# Designing a minibinder against an Asgard HxlR-type helix-turn-helix protein

How does a small helical binder grip a surface where a few greasy side chains sit among charged and polar ones? Covering hydrophobic groups usually helps binding, but polar groups buried along with them lose their water and need new partners. That was the problem posed by this site on an HTH hxlR-type domain-containing protein from the Asgard group.

Target sequence: MTGRTKEDVERCPVFAASRILGKRWSILIIQVLLRPEAIIGMRFNDLHKELSWISPKVLTQRLRELQESGIISRDVDASSIPPKVWYTLTEKGRDLGPTLETMQAWGMKHGGRVVAVCLSKGFEHCHECQH

Starting minibinder, 85 residues: SNEGLSPGERERRDREELRRIVKRMERLLKKYLPALNDFQRQQVRLVIEYAKKHGIAAQRARHLLKKFIKMFEEAEREWRRRGGQ

A model of the two together, with the target as the first chain:
């Protein structure tokens, strides 16, 4: 096999996934939406409560980027007045579940002190890893 | 209209409607299971489970189930128009 060009690498499946998962906070947003209770979708304010350290402006930008990438959809539910906006995972987005589970397994094995806190306290205690 | 119902009467009507929607969706899921991919099966199954767990408080889940039922019924009507295979 000859060496790969830049164009060949840009078509690499791992590289394509990294452009989505490599954006700040995107993995955490996807993880929240993967919870079984989020199957119905989540409102912006509910997402923000789960990710309260993220500014509303940054969260809005991430959600737009995830929507543009086909990972989430923005569902306007007109059955209520005023209409409610729900963010849900698409099939493409939900297919990232096993990938994130493998990343978590790797982090548990190699992630050091931060992993130890997550194993004992769960996701809501991530602030204890800050300095 | 339904606006004349007491809170208790409205709640009973809503529970009855939810039960009918869930039952109808379960029958459609079973009937069309082989035609669904894993994502579709999981999505429908989890919304049914959410609706059963949260009851009438699950207005969003009820709405989604109504959408799924409508989609299945439209697909079935289209199949019949094409002579059914």
């Amino acid at each position: 096999m000859t060496g790969r060009t830049k164009e060949d690498v840009e078509r690499c499946p791992v590289f394509a996934a990294s452009r989505i998962l490599g954006k700040r906070w995107s993995i955490l947003i996807i993880q929240v939406l993967l919870r079984p209770e989020a199957i119905i979708g989540m409102r912006f304010n509910d997402l923000h409560k789960e990710l309260s350290w993220i500014s509303p402006k940054v969260l809005t930008q991430r959600l737009r980027e995830l929507q543009e990438s086909g990972i989430i959809s923005r569902d306007v539910d007109a059955s209520s007045i005023p209409p409610k906006v729900w963010y849900t995972l698409t099939e493409k987005g939900r297919d990232l579940g096993p990938t994130l589970e493998t990343m978590q397994a790797w982090g548990m094995k190699h992630g050091g002190r931060v992993v130890a806190v997550c194993l004992s306290k769960g996701f809501e205690h991530c602030h204890e890893c800050q300095h | 209209s339904n606006e004349g119902l007491s809170p208790g009467e409205r709640e009973r009507r809503d529970r009855e409607e939810l039960r009918r929607i869930v039952k109808r969706m379960e029958r459609l899921l079973k009937k069309y299971l082989p035609a669904l991919n894993d994502f579709q099966r999981q999505q429908v199954r989890l919304v049914i489970e959410y609706a059963k767990k949260h009851g009438i408080a699950a207005q969003r889940a009820r709405h989604l189930l109504k959408k799924f039922i409508k989609m299945f019924e439209e697909a079935e009507r289209e199949w019949r128009r094409r002579g059914g295979q």

All structures and binding effects described here were computational predictions, and it would take experiments to confirm them.

In the starting model, the binder's second helix laid Leu46, Val47 and Tyr50 against target Ile39, while binder Phe39 rested on target Thr90, Glu91 and Arg94. From the third helix, Arg60 and Leu64 met target Ile40, and Arg60 and His63 reached a target strand carrying Asp75 and Asp77. Each mutant was made from the current lead, meaning the best design so far, and compared with it. Swaps always refer to the binder.

## The third helix and target Ile40

The first mutant, A61S/L64F, was predicted to bind far more weakly than the starting design. Binder Leu64 had rested on target Ile40, which Ala61 only grazed. The mutant could not be placed reliably on the target, so its contacts were unknown. A rigid phenyl ring may have fitted poorly in the space used by leucine, and serine is less favorable in a helix than alanine, but the two effects could not be separated.

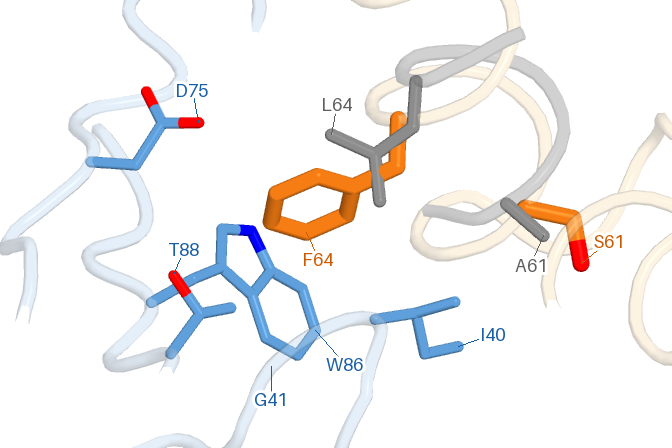
Binder swaps L64F and A61S, with old side chains in gray, new ones in orange, and target residues including Ile40, Asp75 and Trp86 in blue. Dashes in these pictures mark polar contacts in a single prediction; the discussion ignores those that don't recur across predictions.

With R60M/H63R/L64F, computed binding went down. Binder Arg60 had hydrogen-bonded to the backbone of target Ile40, leaned on Ile40 and Trp86, and formed salt bridges with Asp75 and Asp77. Binder His63 had also touched target Asp77. No dependable binding mode emerged for the mutant. Methionine could imitate arginine's hydrocarbon stem but not its charged head, a plausible cost, although either accompanying swap could have contributed.

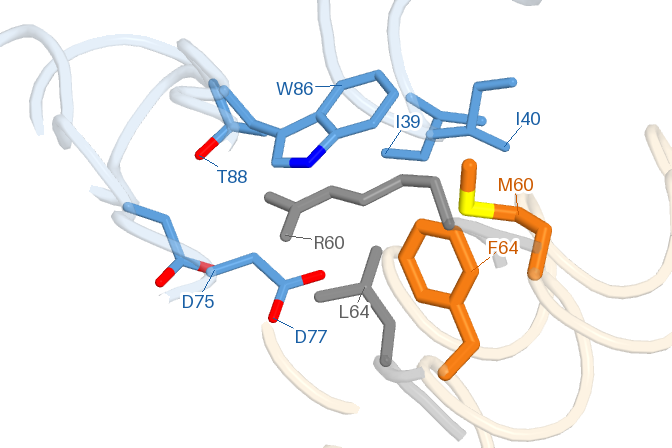
R60M and L64F on the binder, near target Ile40, Asp75, Asp77 and Trp86.

N37Q/R60K/L64S was far inferior by the score. Binder Asn37, in a loop, had hydrogen-bonded to target Glu91, and the model was too uncertain to show whether glutamine could do the same. Lysine kept the charge at position 60 but lacked arginine's flat array of hydrogen-bond donors, while serine removed most of the side chain that had covered target Ile40. Keeping a positive charge was evidently insufficient in this combination.

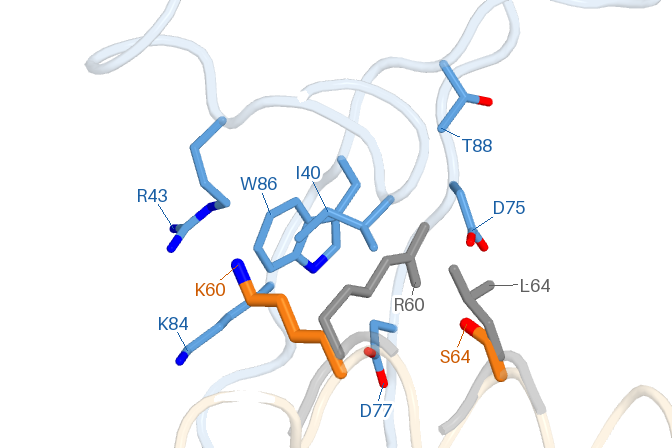
R60K and L64S, with the mutant superimposed on the earlier design's pose, beside target Ile40, Asp75, Asp77 and Trp86.

## Both helices around target Ile39 and Ile40

The single swap L46P was predicted to impair binding. Binder Leu46 had lain against target Ile39, and the proline mutant had no well-defined position on the target. Proline lacks the backbone NH needed to continue a helix's hydrogen bonding, so distortion of the second helix was a reasonable explanation.

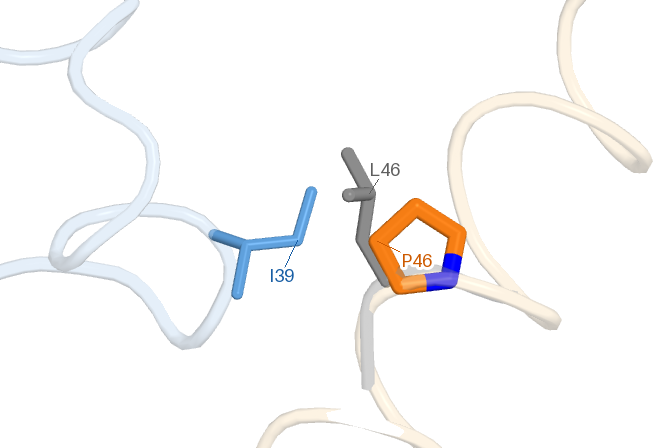
L46P on the binder, next to target Ile39.

Predicted affinity was higher for V47Y, which became the current lead. Binder Val47 had touched target Ile39, whereas the longer tyrosine reached Ile40. Elsewhere, binder Gln43 gained a hydrogen bond to target Arg94, binder Ile56 settled on target Ile40, and binder Gln59 bonded to target Ser79. In exchange, binder Asn37 let go of target Glu91, and binder Arg60 lost its packing against target Ile40 and its salt bridge to Asp77. The benefit may therefore have come from a reseating of the interface as much as from the ring itself.

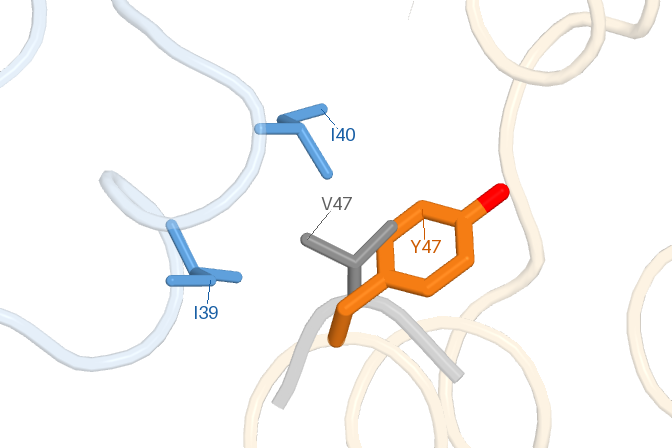
V47Y on the binder, with target Ile39 and Ile40.

On that background, R60V sent computed binding sharply down. Binder Arg60 had still been holding the target's Ile40 backbone, pairing with Asp75 and lying against Trp86. The valine mutant yielded no trustworthy complex. Because this swap came alone, it singled out position 60: a short, branched hydrocarbon presumably could neither span the same distance nor replace the polar bonds.

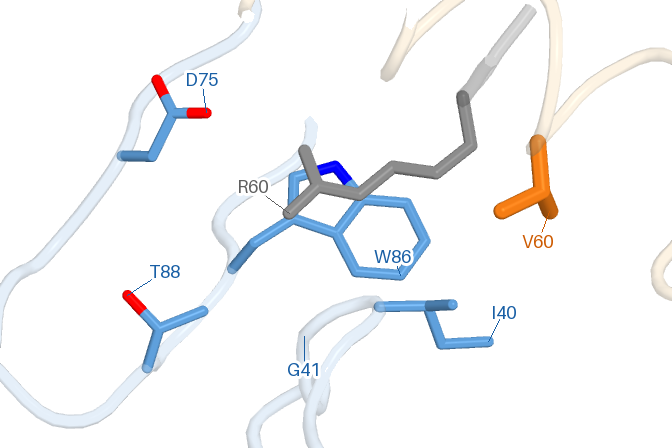
R60V on the binder, shown with target Ile40, Gly41, Asp75 and Trp86.

Y47H/Y50S/L64M was predicted to bind much more weakly. In the current lead, binder Tyr47, Tyr50 and Leu64 all touched target Ile40, and Tyr50 also spread across target Pro36, Glu37 and Ile39. How the mutant would sit remained unresolved. Shrinking both tyrosines while exchanging leucine for flexible methionine may have loosened the cover over the target's isoleucines, but no single swap could be blamed.

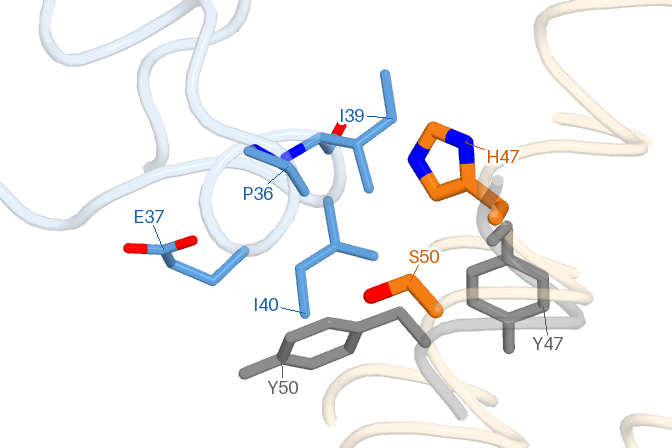
Binder swaps Y50S and Y47H, alongside target Pro36, Glu37, Ile39 and Ile40.

L46E/Y47V was predicted to improve binding and was carried forward as the current lead. Binder Glu46 touched target Ile39 as leucine had, presumably through its methylene groups. The restored Val47 contacted target Ile39 where tyrosine had met Ile40, and binder Gln43 lost its hydrogen bond to target Arg94.

With position 47 reverted, this design differed from the start only by L46E, so glutamate accounted for the net gain over the start. A negative charge in the neighborhood of target Arg94 might have helped, although this model showed no salt bridge between them.

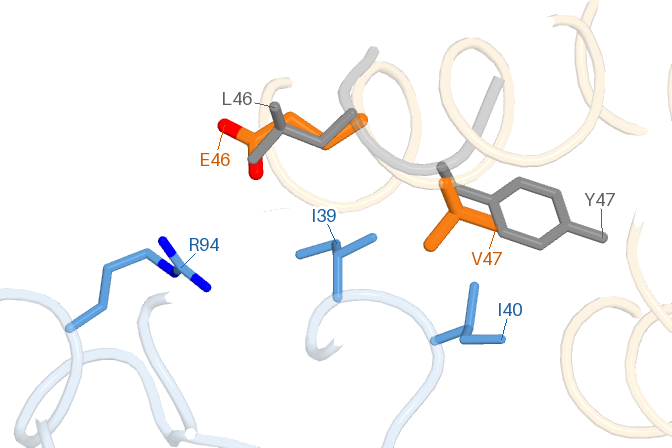
L46E and Y47V on the binder, near target Ile39, Ile40 and Arg94.

Predicted affinity was far lower after Q43Y. Binder Gln43 had only brushed target Ile39, and tyrosine made fuller contact with it, while binder Arg60 regained its packing on target Ile40. However, binder Ile56 came off target Ile40, and binder Gln59 lost its hydrogen bonds to target Ser79 and Ser80. In this background, accommodating the ring seemed to cost more at the far end of the interface than it returned locally.

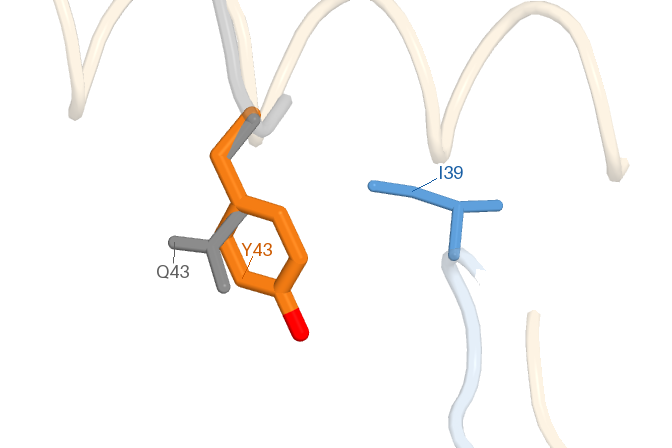
Q43Y on the binder, beside target Ile39.

## Target Asp75 and the neighboring hydrophobic patch

F39S/R60E/K67E was predicted to impair binding severely. Binder Arg60 and Lys67 had both formed salt bridges with target Asp75, and binder Phe39 had covered target Thr90, Glu91 and Arg94. The mutant found no convincing placement. Reversing both charges would have pointed acids at an acidic strand, making repulsion a likely contributor, though the simultaneous loss of the phenyl ring prevented a clean attribution.

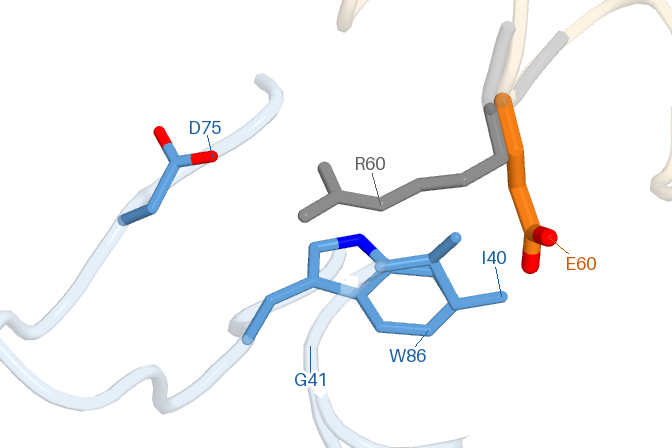
R60E, with the mutant overlaid on the earlier design's pose, near target Ile40, Gly41, Asp75 and Trp86.

R60M on its own was far inferior by the score. Binder Met60 still lay against target Ile40 and Trp86, but the hydrogen bond to the Ile40 backbone and the salt bridge to Asp75 were gone. Also lost were the contacts of binder Ile56 with target Ile40, binder Gln59 with target Ser79, and binder His63 with target Asp75. Hydrophobic contact thus appeared insufficient at position 60. Arginine's polar head probably helped hold the neighboring residues in register too.

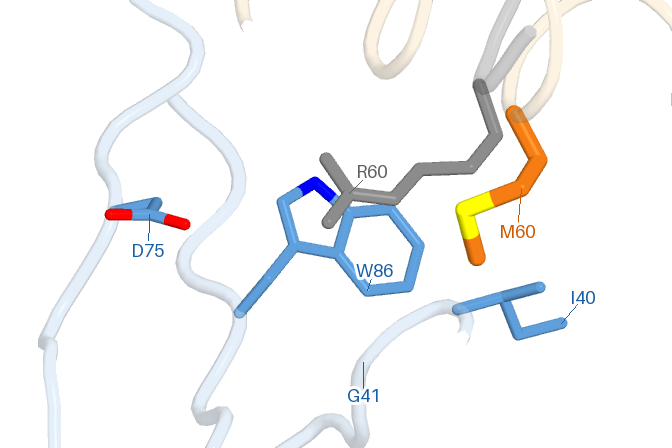
R60M on the binder, among target Ile40, Gly41, Asp75 and Trp86.

Computed binding fell steeply with L64H. Binder Leu64 had given target Ile40 a nonpolar partner, and the histidine mutant could not be modelled in a reliable bound position. A flat, polar imidazole was probably a poor substitute, since burying its nitrogens without hydrogen-bond partners is costly. This agreed with the earlier combinations containing phenylalanine, serine or methionine here, though only histidine was tested alone.

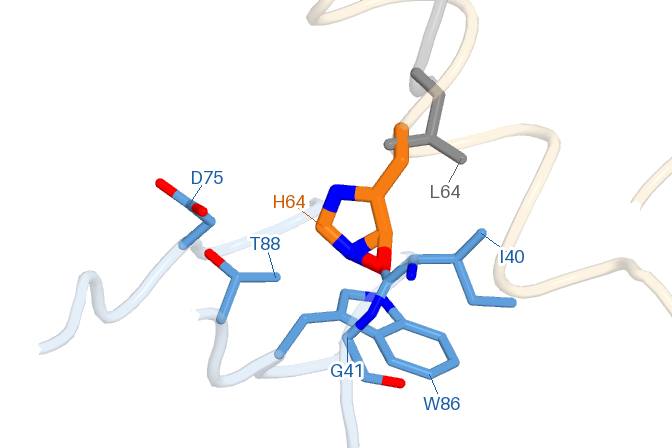
L64H on the binder, with target Ile40, Asp75, Trp86 and Thr88.

## The second helix between target Ile39 and Arg94

Q43F/E46I was predicted to bind far more weakly. Binder Gln43 had skimmed target Ile39 and binder Glu46 had rested against it, but the mutant's contacts could not be established. Making both side chains hydrophobic was evidently no guarantee of a better fit beside an isoleucine. The bulk of the ring, the branching of Ile46 or the missing negative charge could each have mattered.

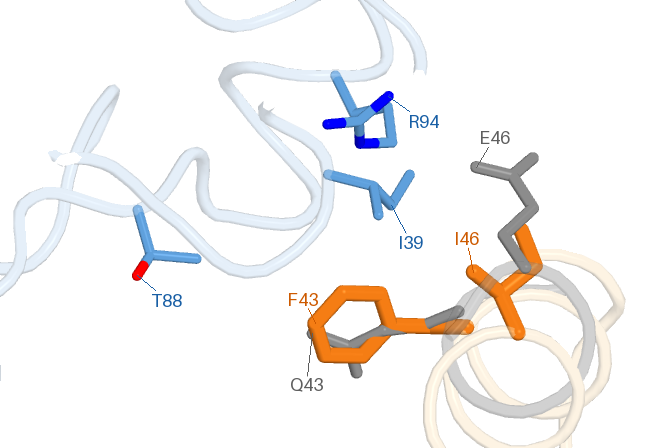
Binder swaps E46I and Q43F, near target Ile39, Thr88 and Arg94.

Q43Y/A57P/E73K was predicted to bind more tightly and became the current lead. Binder Tyr43 sat against target Ile39, which glutamine had hardly reached. Binder Glu46 gained a salt bridge to target Arg94, and binder Arg60 again leaned on target Ile40. Meanwhile, binder Phe39 left target Thr90 and binder Tyr50 left target Ile40.

Neither position 57, in a binder loop, nor position 73, in the third helix, made lasting contact with the target before or after. Yet Q43Y alone had been strongly unfavorable, so one or both companions changed the result, and this time the binder's Ile56 and Gln59 contacts survived. Proline may have stiffened the loop between those residues, or lysine may have altered the charge balance, but the contacts did not settle which.

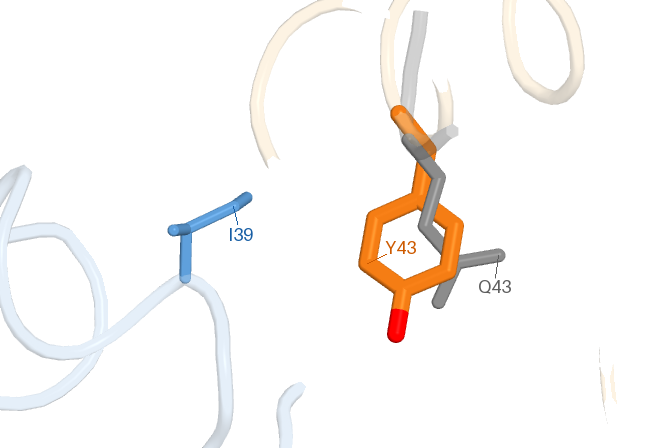
Q43Y on the binder, shown with target Ile39.

## The edges of the interface

With H63Q, predicted affinity was lower. Binder His63 had hydrogen-bonded to target Asp75 and touched Asp77. Glutamine kept the Asp77 contact and bonded instead to the target's Val76 backbone and Trp86. Binder Phe39 recovered target Thr90 and binder Lys67 bonded to target Thr88, but the salt bridge from binder Glu46 to target Arg94 disappeared. The new interactions apparently did not repay the loss of those with charged partners, a reminder that added hydrogen bonds need not mean a better interface.

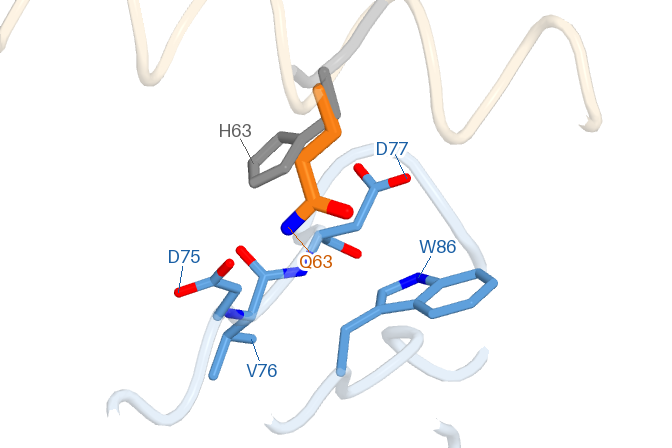
H63Q on the binder, beside target Asp75, Val76, Asp77 and Trp86.

Y43I/Y50L left computed binding about the same, and the current lead was kept. Binder Ile43 preserved the contact with target Ile39 and added Arg94. Binder Leu50 held target Glu37 and Ile39 but no longer reached Pro36, while binder Val47 picked up target Ile39 and Ile40. Aliphatic side chains seemed able to stand in for both rings, perhaps with valine taking up the slack.

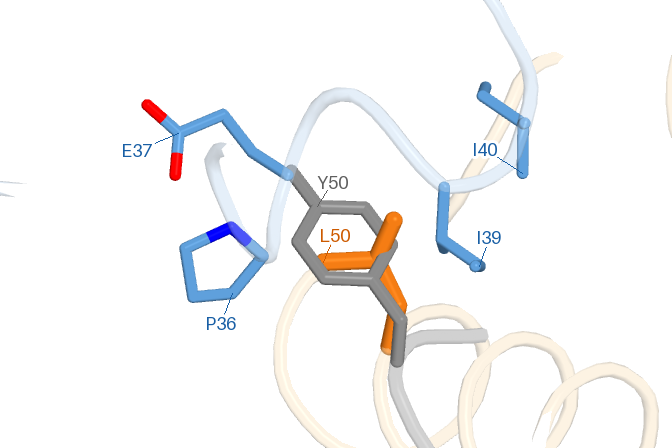
Y50L on the binder, with target Pro36, Glu37, Ile39 and Ile40.

Y50E was roughly level with the current lead by the score and was not adopted. Like leucine, binder Glu50 retained target Glu37 and Ile39 while giving up Pro36, and binder Val47 again gained contact with target Ile39. Tolerance of an acid next to target Glu37 suggested that the side chain's stem made the useful contact while its tip could remain in water.

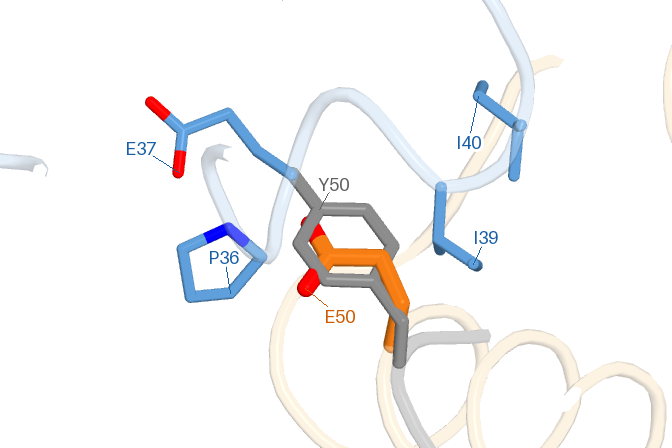
Y50E on the binder, near target Pro36, Glu37, Ile39 and Ile40.

Predicted affinity was essentially unchanged by F39D, so the current lead stayed. Binder Phe39 had rested on target Glu91 and Arg94. Aspartate still touched Glu91, bringing like charges close, and formed a salt bridge with Arg94. Binder Glu46 lost its own bridge to that arginine, while binder Tyr43 gained contact with it. The gains and losses plausibly cancelled, with one acid taking over from another.

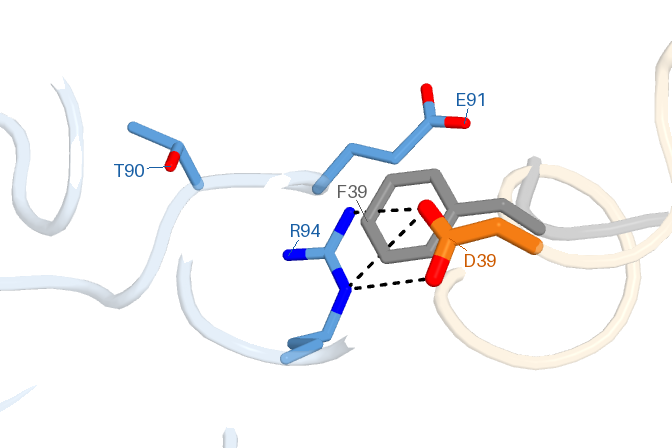
F39D on the binder, alongside target Thr90, Glu91 and Arg94.

## The interface as a whole

The best design overall came from the Q43Y/A57P/E73K mutant. It carried Q43Y/L46E/A57P/E73K relative to the start and was predicted to bind far more tightly than the starting design, with a confidently modelled interface.

Final sequence: SNEGLSPGERERRDREELRRIVKRMERLLKKYLPALNDFQRQYVREVIEYAKKHGIPAQRARHLLKKFIKMFKEAEREWRRRGGQ

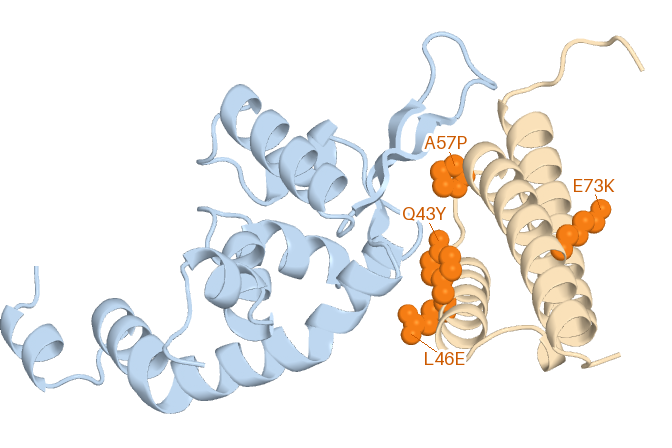
The whole final complex, with the target in pale blue, the binder in pale orange and the side chains that differ from the start as orange spheres.

Above all, the predictions favored arginine at binder position 60, where it combined a hydrogen bond to the target's Ile40 backbone, packing against Ile40 and Trp86, and a salt bridge to Asp75. They also favored binder Leu64 against target Ile40, and histidine over glutamine at position 63. Binder Ile56, Gln59 and Lys67 supported this region through contacts with target Ile40, the Ser79 and Ser80 loop, and Asp75, respectively, although none was tested alone.

On the second helix, the predictions favored covering target Ile39, with glutamate at binder position 46 able to pair with target Arg94 as well. Binder Tyr43 was favored only in company with A57P/E73K. In the final background, binder position 50 accepted glutamate, or leucine alongside Ile43, and position 39 accepted aspartate, so neither appeared to need a ring. The models argued against replacing binder Arg60 or Leu64, facing target Asp75 with acids, putting proline within the second helix, and assuming that more hydrophobic bulk near target Ile39 would necessarily help.